Stepwise substitutions in a nanobody modelled against a ferredoxin domain

The target was a (2Fe-2S) ferredoxin domain-containing protein from Myxococcota, possibly a single domain of it, with the sequence: MPRRHLFVCTNPRASGKPACGPRGGDALAAAVQNLLIARGATDVLVTTCGCLGPCFDGPNAVVYPDAIWYAALEVSDAAGLVEHLIDGTPLAAKIADAPGTGSGS

The starting nanobody, numbered sequentially along its chain, was: QVKLEESGGGLVQAGRSLRLSCAASEHFSSLTLMGWFRQAPGKERESVAVILWSTGKTSYADSVKGRFTISRDNAKKTLYLQMNSLKPEDTAVYYCAAKGEYSPYRFSWGQGTQVTVSS

Computed backbone of the complex, before any changes:
Amino acid sequence: MPRRHLFVCTNPRASGKPACGPRGGDALAAAVQNLLIARGATDVLVTTCGCLGPCFDGPNAVVYPDAIWYAALEVSDAAGLVEHLIDGTPLAAKIADAPGTGSGS
Amino acid sequence: QVKLEESGGGLVQAGRSLRLSCAASEHFSSLTLMGWFRQAPGKERESVAVILWSTGKTSYADSVKGRFTISRDNAKKTLYLQMNSLKPEDTAVYYCAAKGEYSPYRFSWGQGTQVTVSS
């Protein structure tokens, strides 16, 4: 099993919202993969997948086993996601917080 | 469910230090992440520092790097924020936040503690 595994949602946005750029999640996953190759990282994975369940501003992703969910990702976030995959350093600015499941206000 | 209790806030002169503490209830089953957030008047809540519980790795907002240090006591499920070289722009309500195994999308939030930095 990989040390960490990033799952990137590539589902087109519902209700007619366009993905940010062509195939927003696909572009992000490709950027992550290219950085992993450049870093020679062989014990971590990135996988594109369909719906990950909850509806966030996309692109969405999750890293296991840490169980950290990310939302509103941009291709420029690929480097931060790679640091989470390799080193375990969370990309704090993009961690999802879904207010519909509880009240923080 | 999870209860978080912050302490250590107050009024302090610029250039001085404060240390915030956050205790998680003993019913907090499994942490995945804890952190400190802050909200200044008229602004949105922003992340200050987070720690990934499984690895101990930290991430800081650029505005506090080199001045603030997040740390933890795993046995007590207690989170700390050492705030050095405080500036007036650090004035805010500081919130402790945690994620556990039962809700990967939702933070549990403390009530907040006021930090006021005078010039």

The structures and binding effects described here are a prediction model's presumably sensible estimates, and none was measured.

The first step was K57→E in the binder's CDR2. The lysine had formed a salt bridge with target D87 and lain against the loop at G88 and T89. Predicted affinity was far lower, and the model could not place the variant reliably. Glutamate probably turned attraction to D87 into repulsion. The starting design remained the incumbent, the best so far and the basis for the next step.

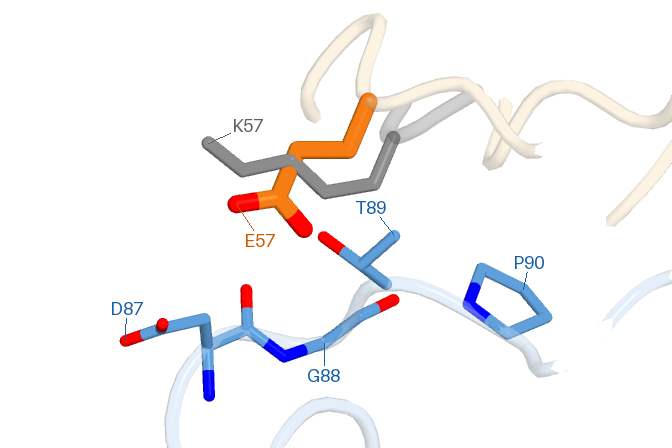
K57→E beside target D87, G88, T89 and P90, with the old side chain gray, the new one orange and target residues blue. Dashes in these pictures mark polar contacts in a single prediction; a bond that most other predictions lack is treated as absent in the text.

K57→S + K99→D replaced the same lysine along with one in CDR3 that had hydrogen-bonded to the backbone of target A96. The pair was predicted to impair binding severely and gave no dependable arrangement. Two positive charges had gone and a negative one had arrived near acidic target loops, though the effects could not be separated.

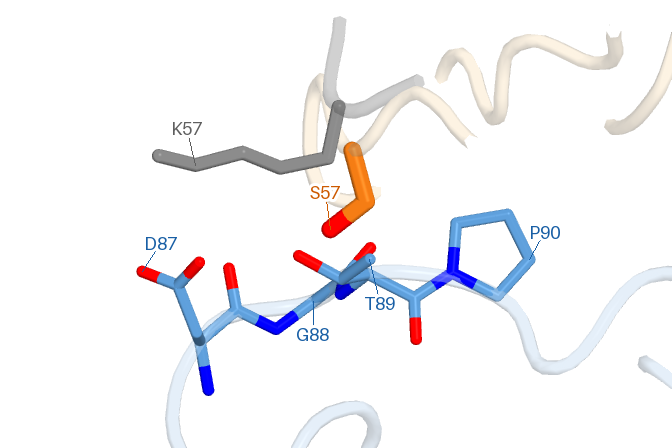
K57→S, laid onto the earlier design's pose, with target D87, G88, T89 and P90.

K99→D was then tested alone, replacing just the partner of target A96. This variant was also much less likely to bind, by the model, and its position was uncertain. Aspartate is short and cannot donate a hydrogen bond to a backbone carbonyl, and nearby target D97 may have repelled it.

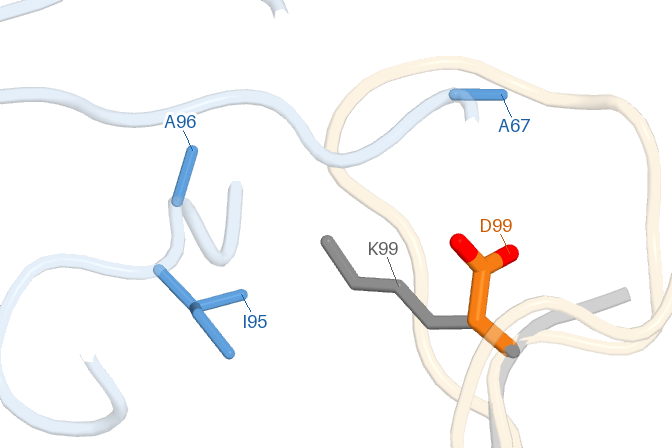
K99→D, laid onto the earlier design's pose, with target A67, I95 and A96.

K57→L + Y105→I replaced the partner of target D87 and a CDR3 tyrosine that touched target P54 and W69 and paired backbone to backbone with A98. The variant underperformed badly in silico, without settling on the target. Leucine cannot form a salt bridge, and branched isoleucine may have fitted poorly, so either could have been responsible.

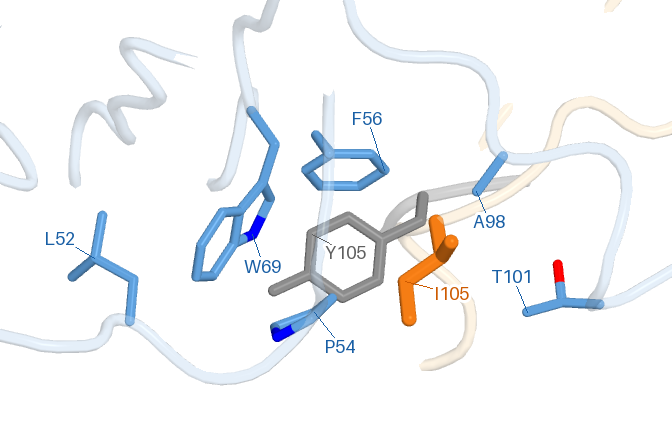
Y105→I, laid onto the earlier design's pose, with target L52, P54, F56, W69, A98 and T101.

In T58→S + R106→K, the CDR2 threonine had only grazed target T89, while the CDR3 arginine had rested against target G102. The combination was expected to enhance affinity and became the incumbent. Binder S58 stayed peripheral, but K106 lay against target D97 and T101 and hydrogen-bonded to the T101 backbone. Binder K99 switched its bond from target A96 to A67, Y105 traded contact with P54 for A98, and K57 lay less closely against D87. A positive charge beside D97 plausibly helped, although neither substitution was isolated.

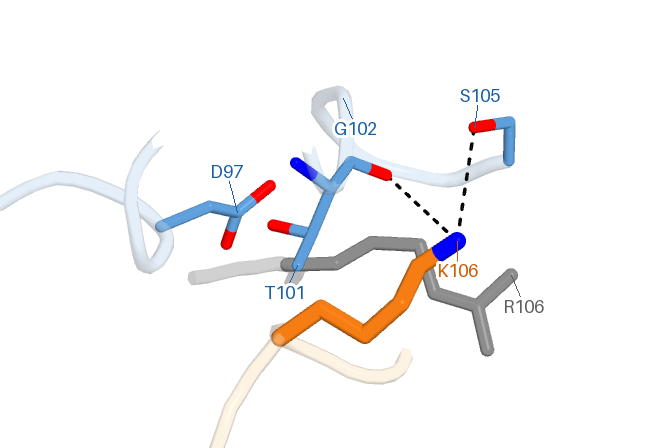
R106→K with target D97, T101, G102 and S105.

L33→V shortened a CDR1 side chain that touched target I68. Predicted affinity was higher, and the valine was carried forward. It kept the I68 contact, while binder K99 lost its bond to target A67. The contacts did not explain the gain, but a smaller hydrophobic group may have sat more comfortably.

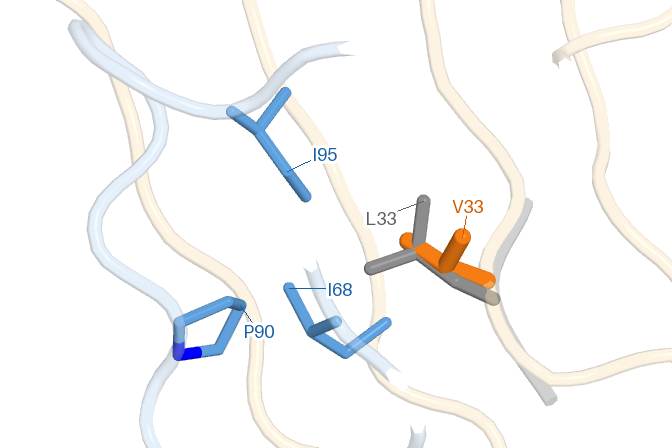
L33→V with target I68, P90 and I95.

S54→N + Y105→S changed a CDR2 serine hydrogen-bonded to target D66 and the tyrosine, which now touched target W69 and A98. The model rated this variant much less likely to bind and found no trustworthy placement. The larger asparagine may have disturbed the fit at D66, but its effect could not be told apart from that of removing the ring.

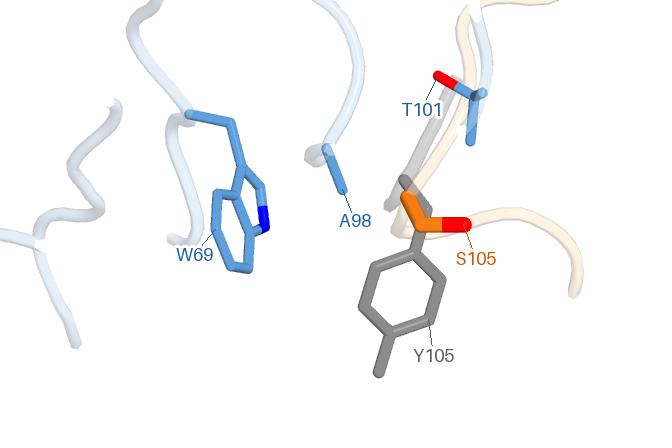
Y105→S with target W69, A98 and T101.

K106→S replaced the lysine lying against target D97 and T101. It was predicted to impair binding, so lysine stayed. Serine still touched D97 but no longer reached T101, suggesting that length, positive charge or both were useful here.

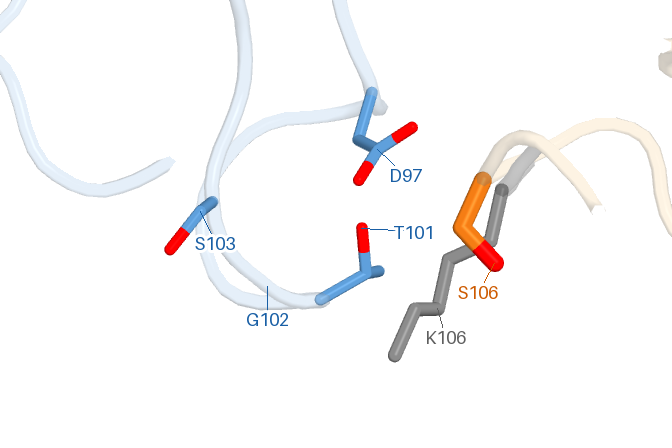
K106→S with target D97, T101, G102 and S103.

S54→D + Y105→G again altered the binder's partners for target D66 and for W69 and A98. Predicted affinity fell sharply. Glycine preserved the backbone bond to A98, and binder K99 regained its bond to A67, but CDR2 loosened. Binder D54 had no lasting contact, L52 left target D66 and G88, and T55 lost its bond to the G88 backbone. Repulsion between the two aspartates was a likely contributor, and glycine may also have made CDR3 too flexible.

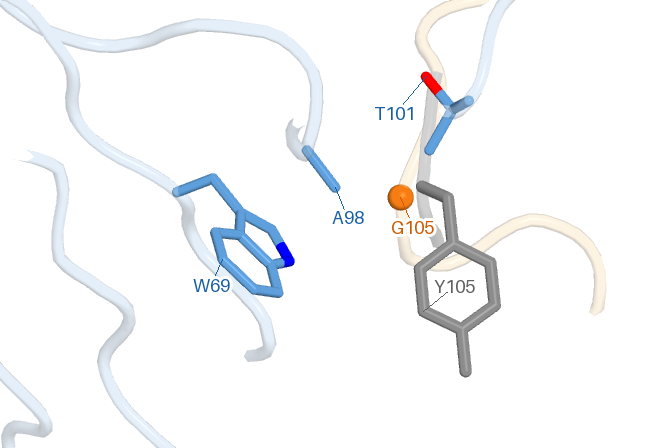
Y105→G with target W69, A98 and T101.

S58→L enlarged a binder residue that only brushed target T89. It underperformed the incumbent in silico. Leucine remained just as peripheral, and framework S47 gained a contact with target A92, so the contacts offered no explanation for the decline.

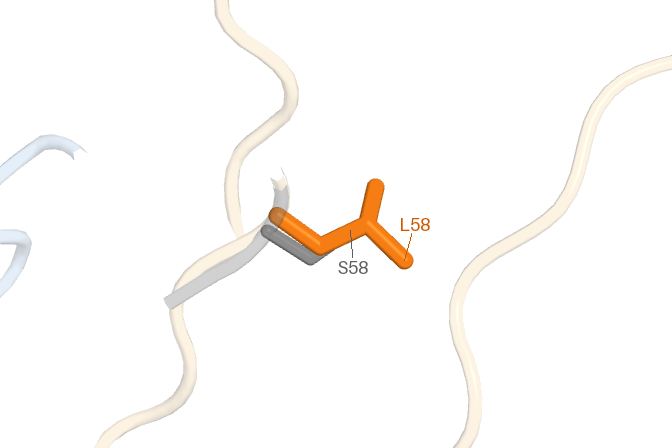
S58→L, with no target residue close enough to be drawn.

T32→I + K99→R changed a CDR1 threonine at the fringe of target D66 and the lysine, which in the incumbent bonded to the backbone of target A96. The pair outperformed in silico and became the new incumbent. Arginine bonded to the backbone of target A67, isoleucine lightly touched D66, A67 and I68, and binder L52 exchanged target G88 for H84. Arginine's long reach and hydrogen-bond donors may suit this backbone site, but the gain could not be assigned to either substitution.

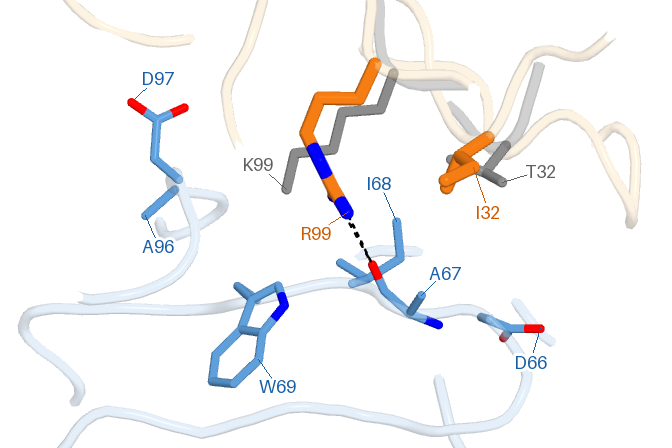
K99→R and T32→I with target D66, A67, I68, W69, A96 and D97.

K57→Q put a neutral amide in place of the lysine that bridged to target D87 and touched G88 and T89. This was expected to reduce affinity. Glutamine hydrogen-bonded to the D87 backbone and still touched G88, but the salt bridge was gone, as were binder L52's contact with H84 and T55's bond to G88. A long polar side chain apparently made up only in part for the missing charge.

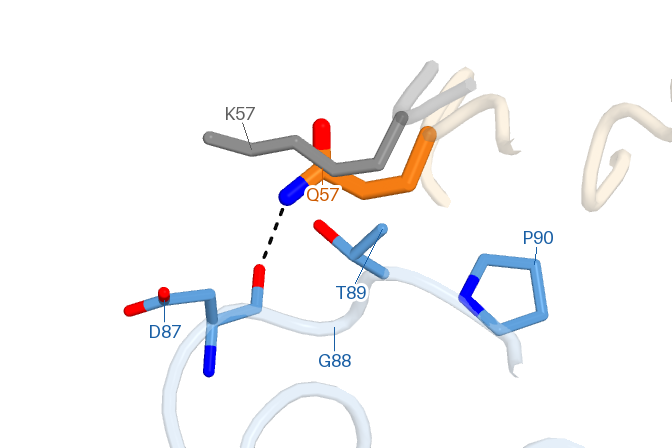
K57→Q with target D87, G88, T89 and P90.

K57→Y offered an aromatic ring where that lysine met target D87. Predicted affinity was far lower, and the binder could not be positioned with any certainty. Tyrosine lacks the charge and was probably too bulky and rigid to follow the loop.

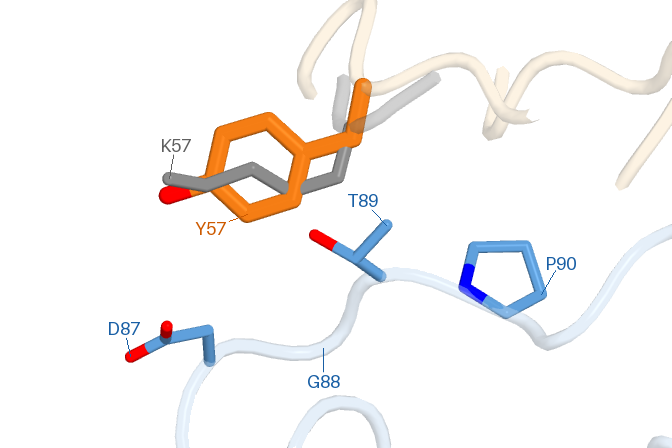
K57→Y with target D87, G88, T89 and P90.

S30→N + S103→Y changed serines in CDR1 and CDR3, neither of which consistently touched the target. The variant was less likely to bind, by the model. The new residues made no lasting contact either, leaving the loss unexplained, though loop shape may have been affected.

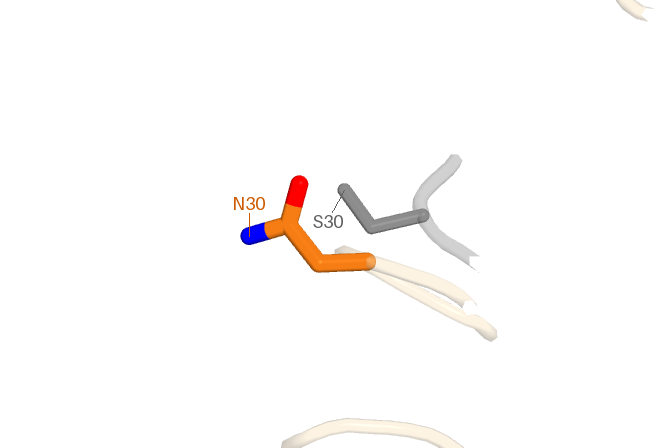
S30→N, with no target residue near enough to be drawn.

L52→M + Y102→E replaced a CDR2 leucine that touched target D66, I68, H84 and P90, and a CDR3 tyrosine with no regular partner. Predicted affinity was essentially unchanged, and the incumbent was retained. Methionine kept all but H84, and glutamate stayed clear of the target. Binder T55 lost its bond to G88, K57 its contact with T89, and S59 its close fit against P90. Another flexible hydrophobic side chain seemed acceptable at binder position 52.

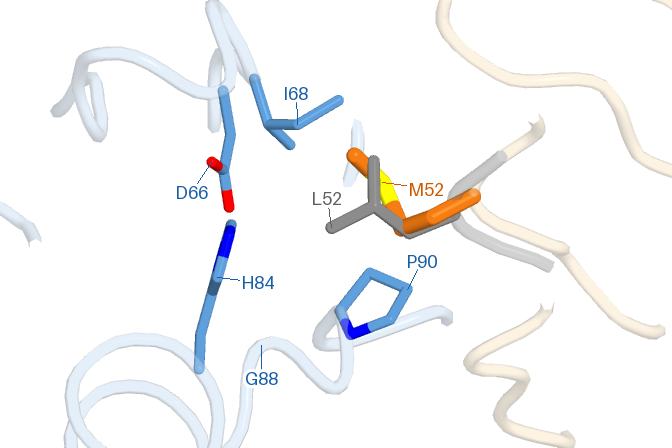
L52→M with target D66, I68, H84, G88 and P90.

I32→Q + S59→T changed the isoleucine skimming target D66, A67 and I68, and a CDR2 serine that nestled against target P90 and A92 and bonded to both backbones. The pair was predicted to impair binding greatly, and no reliable complex emerged. Threonine's extra methyl group may have crowded a tight site, although the glutamine could also have been responsible.

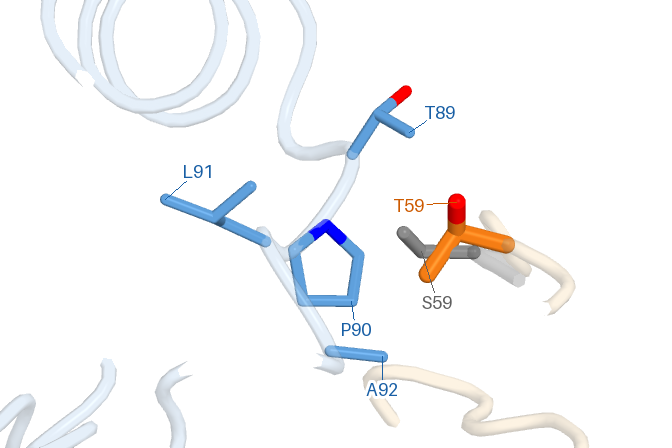
S59→T with target T89, P90, L91 and A92.

T55→S + Y102→E trimmed the threonine that touched and hydrogen-bonded to target G88, and again replaced the unengaged tyrosine. The variant performed about as well in silico as the incumbent, which stayed. Neither new residue held a contact. Binder L52 lost target D66 and H84, while K57 lost T89 but gained a bond to the D87 backbone. The bond to G88 therefore appeared dispensable in this setting.

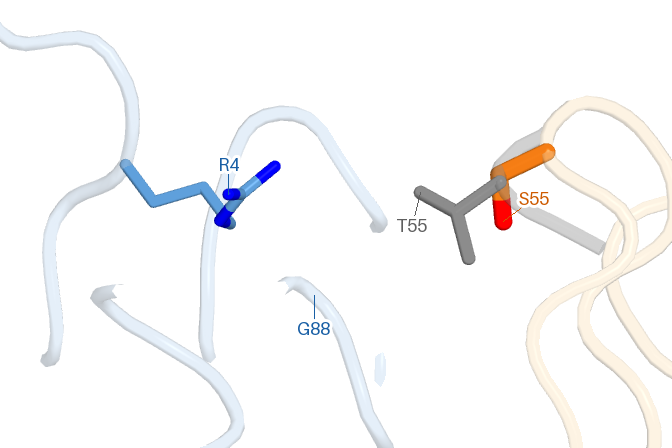
T55→S with target R4 and G88.

V33→L restored the original leucine at the binder position facing target I68. It was expected to reduce affinity substantially, even though leucine touched target I95 as well as I68. Together with the earlier gain from valine, this suggested that space was limited and that the added contact reflected crowding.

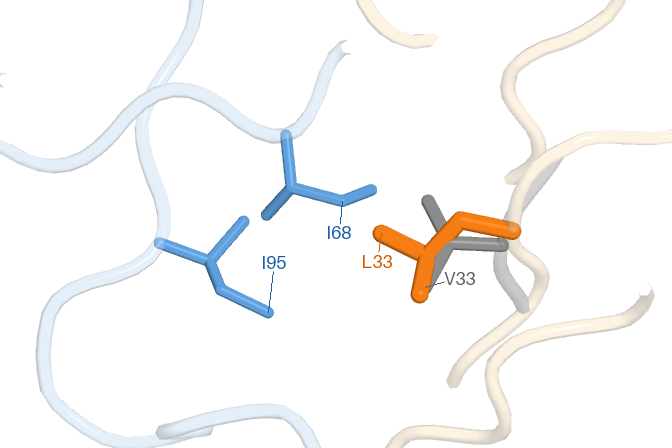
V33→L with target I68 and I95.

K57→R + Y105→A replaced the lysine bridging to target D87 and the tyrosine, which by now engaged only target A98. Predicted affinity hardly moved, and the incumbent stood. Arginine lay along D87, G88 and T89 and bonded to the D87 backbone without forming the salt bridge, while alanine kept the backbone pairing with A98. Unless the two effects cancelled, a long positive side chain sufficed at binder position 57 and the ring at 105 was not essential.

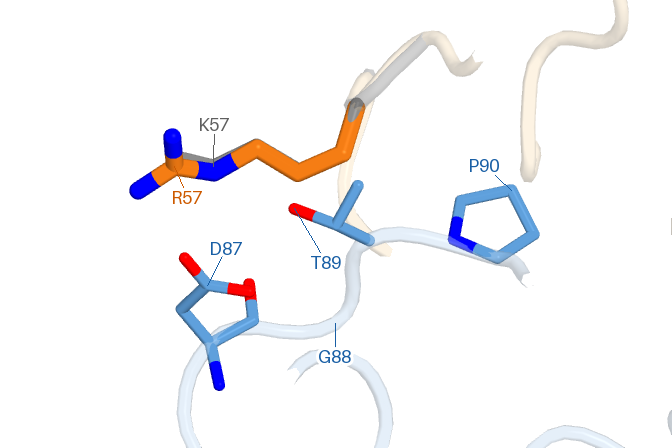
K57→R with target D87, G88, T89 and P90.

The best design overall carried T32→I + L33→V + T58→S + K99→R + R106→K. It far outperformed the starting nanobody in silico, although its modelled interface was only moderately certain. Its sequence was: QVKLEESGGGLVQAGRSLRLSCAASEHFSSLIVMGWFRQAPGKERESVAVILWSTGKSSYADSVKGRFTISRDNAKKTLYLQMNSLKPEDTAVYYCAARGEYSPYKFSWGQGTQVTVSS

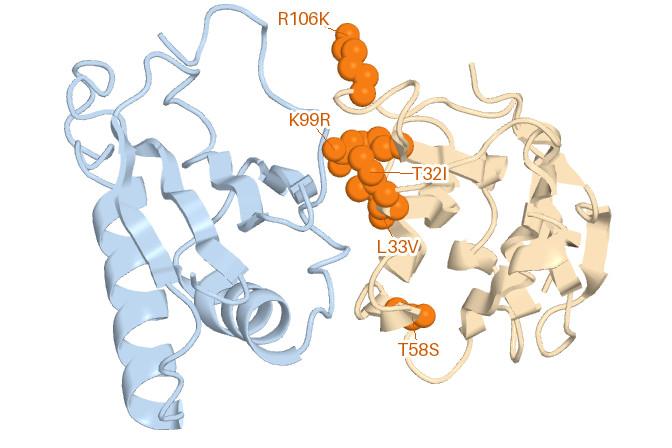
The final complex, with the target pale blue, the binder pale orange and the side chains that differ from the start as orange spheres.

Against this target, the predictions favored long, positively charged binder side chains near the acidic loops: lysine, or possibly arginine, at 57 facing target D87, arginine or lysine at 99 reaching the target backbone, and lysine at 106 beside target D97. They also favored modestly sized hydrophobic residues, with valine at 33 against target I68 and leucine or methionine at 52 across I68 and P90. Binder V50 and F107, never varied, covered target I95. Hydrogen bonds to the target backbone completed the interface, from small serines at binder positions 47 and 59 around target P90 and A92, and from the CDR3 main chain at 105 and 107 to target A98 and D97.

The predictions disfavored acidic residues at binder positions 57 and 99, neutral replacements at 57, serine at 106, and leucine at 33 or 58. Aspartate or asparagine at 54, threonine at 59, and glycine, serine or isoleucine at 105 were suspect, but were seen only alongside other substitutions.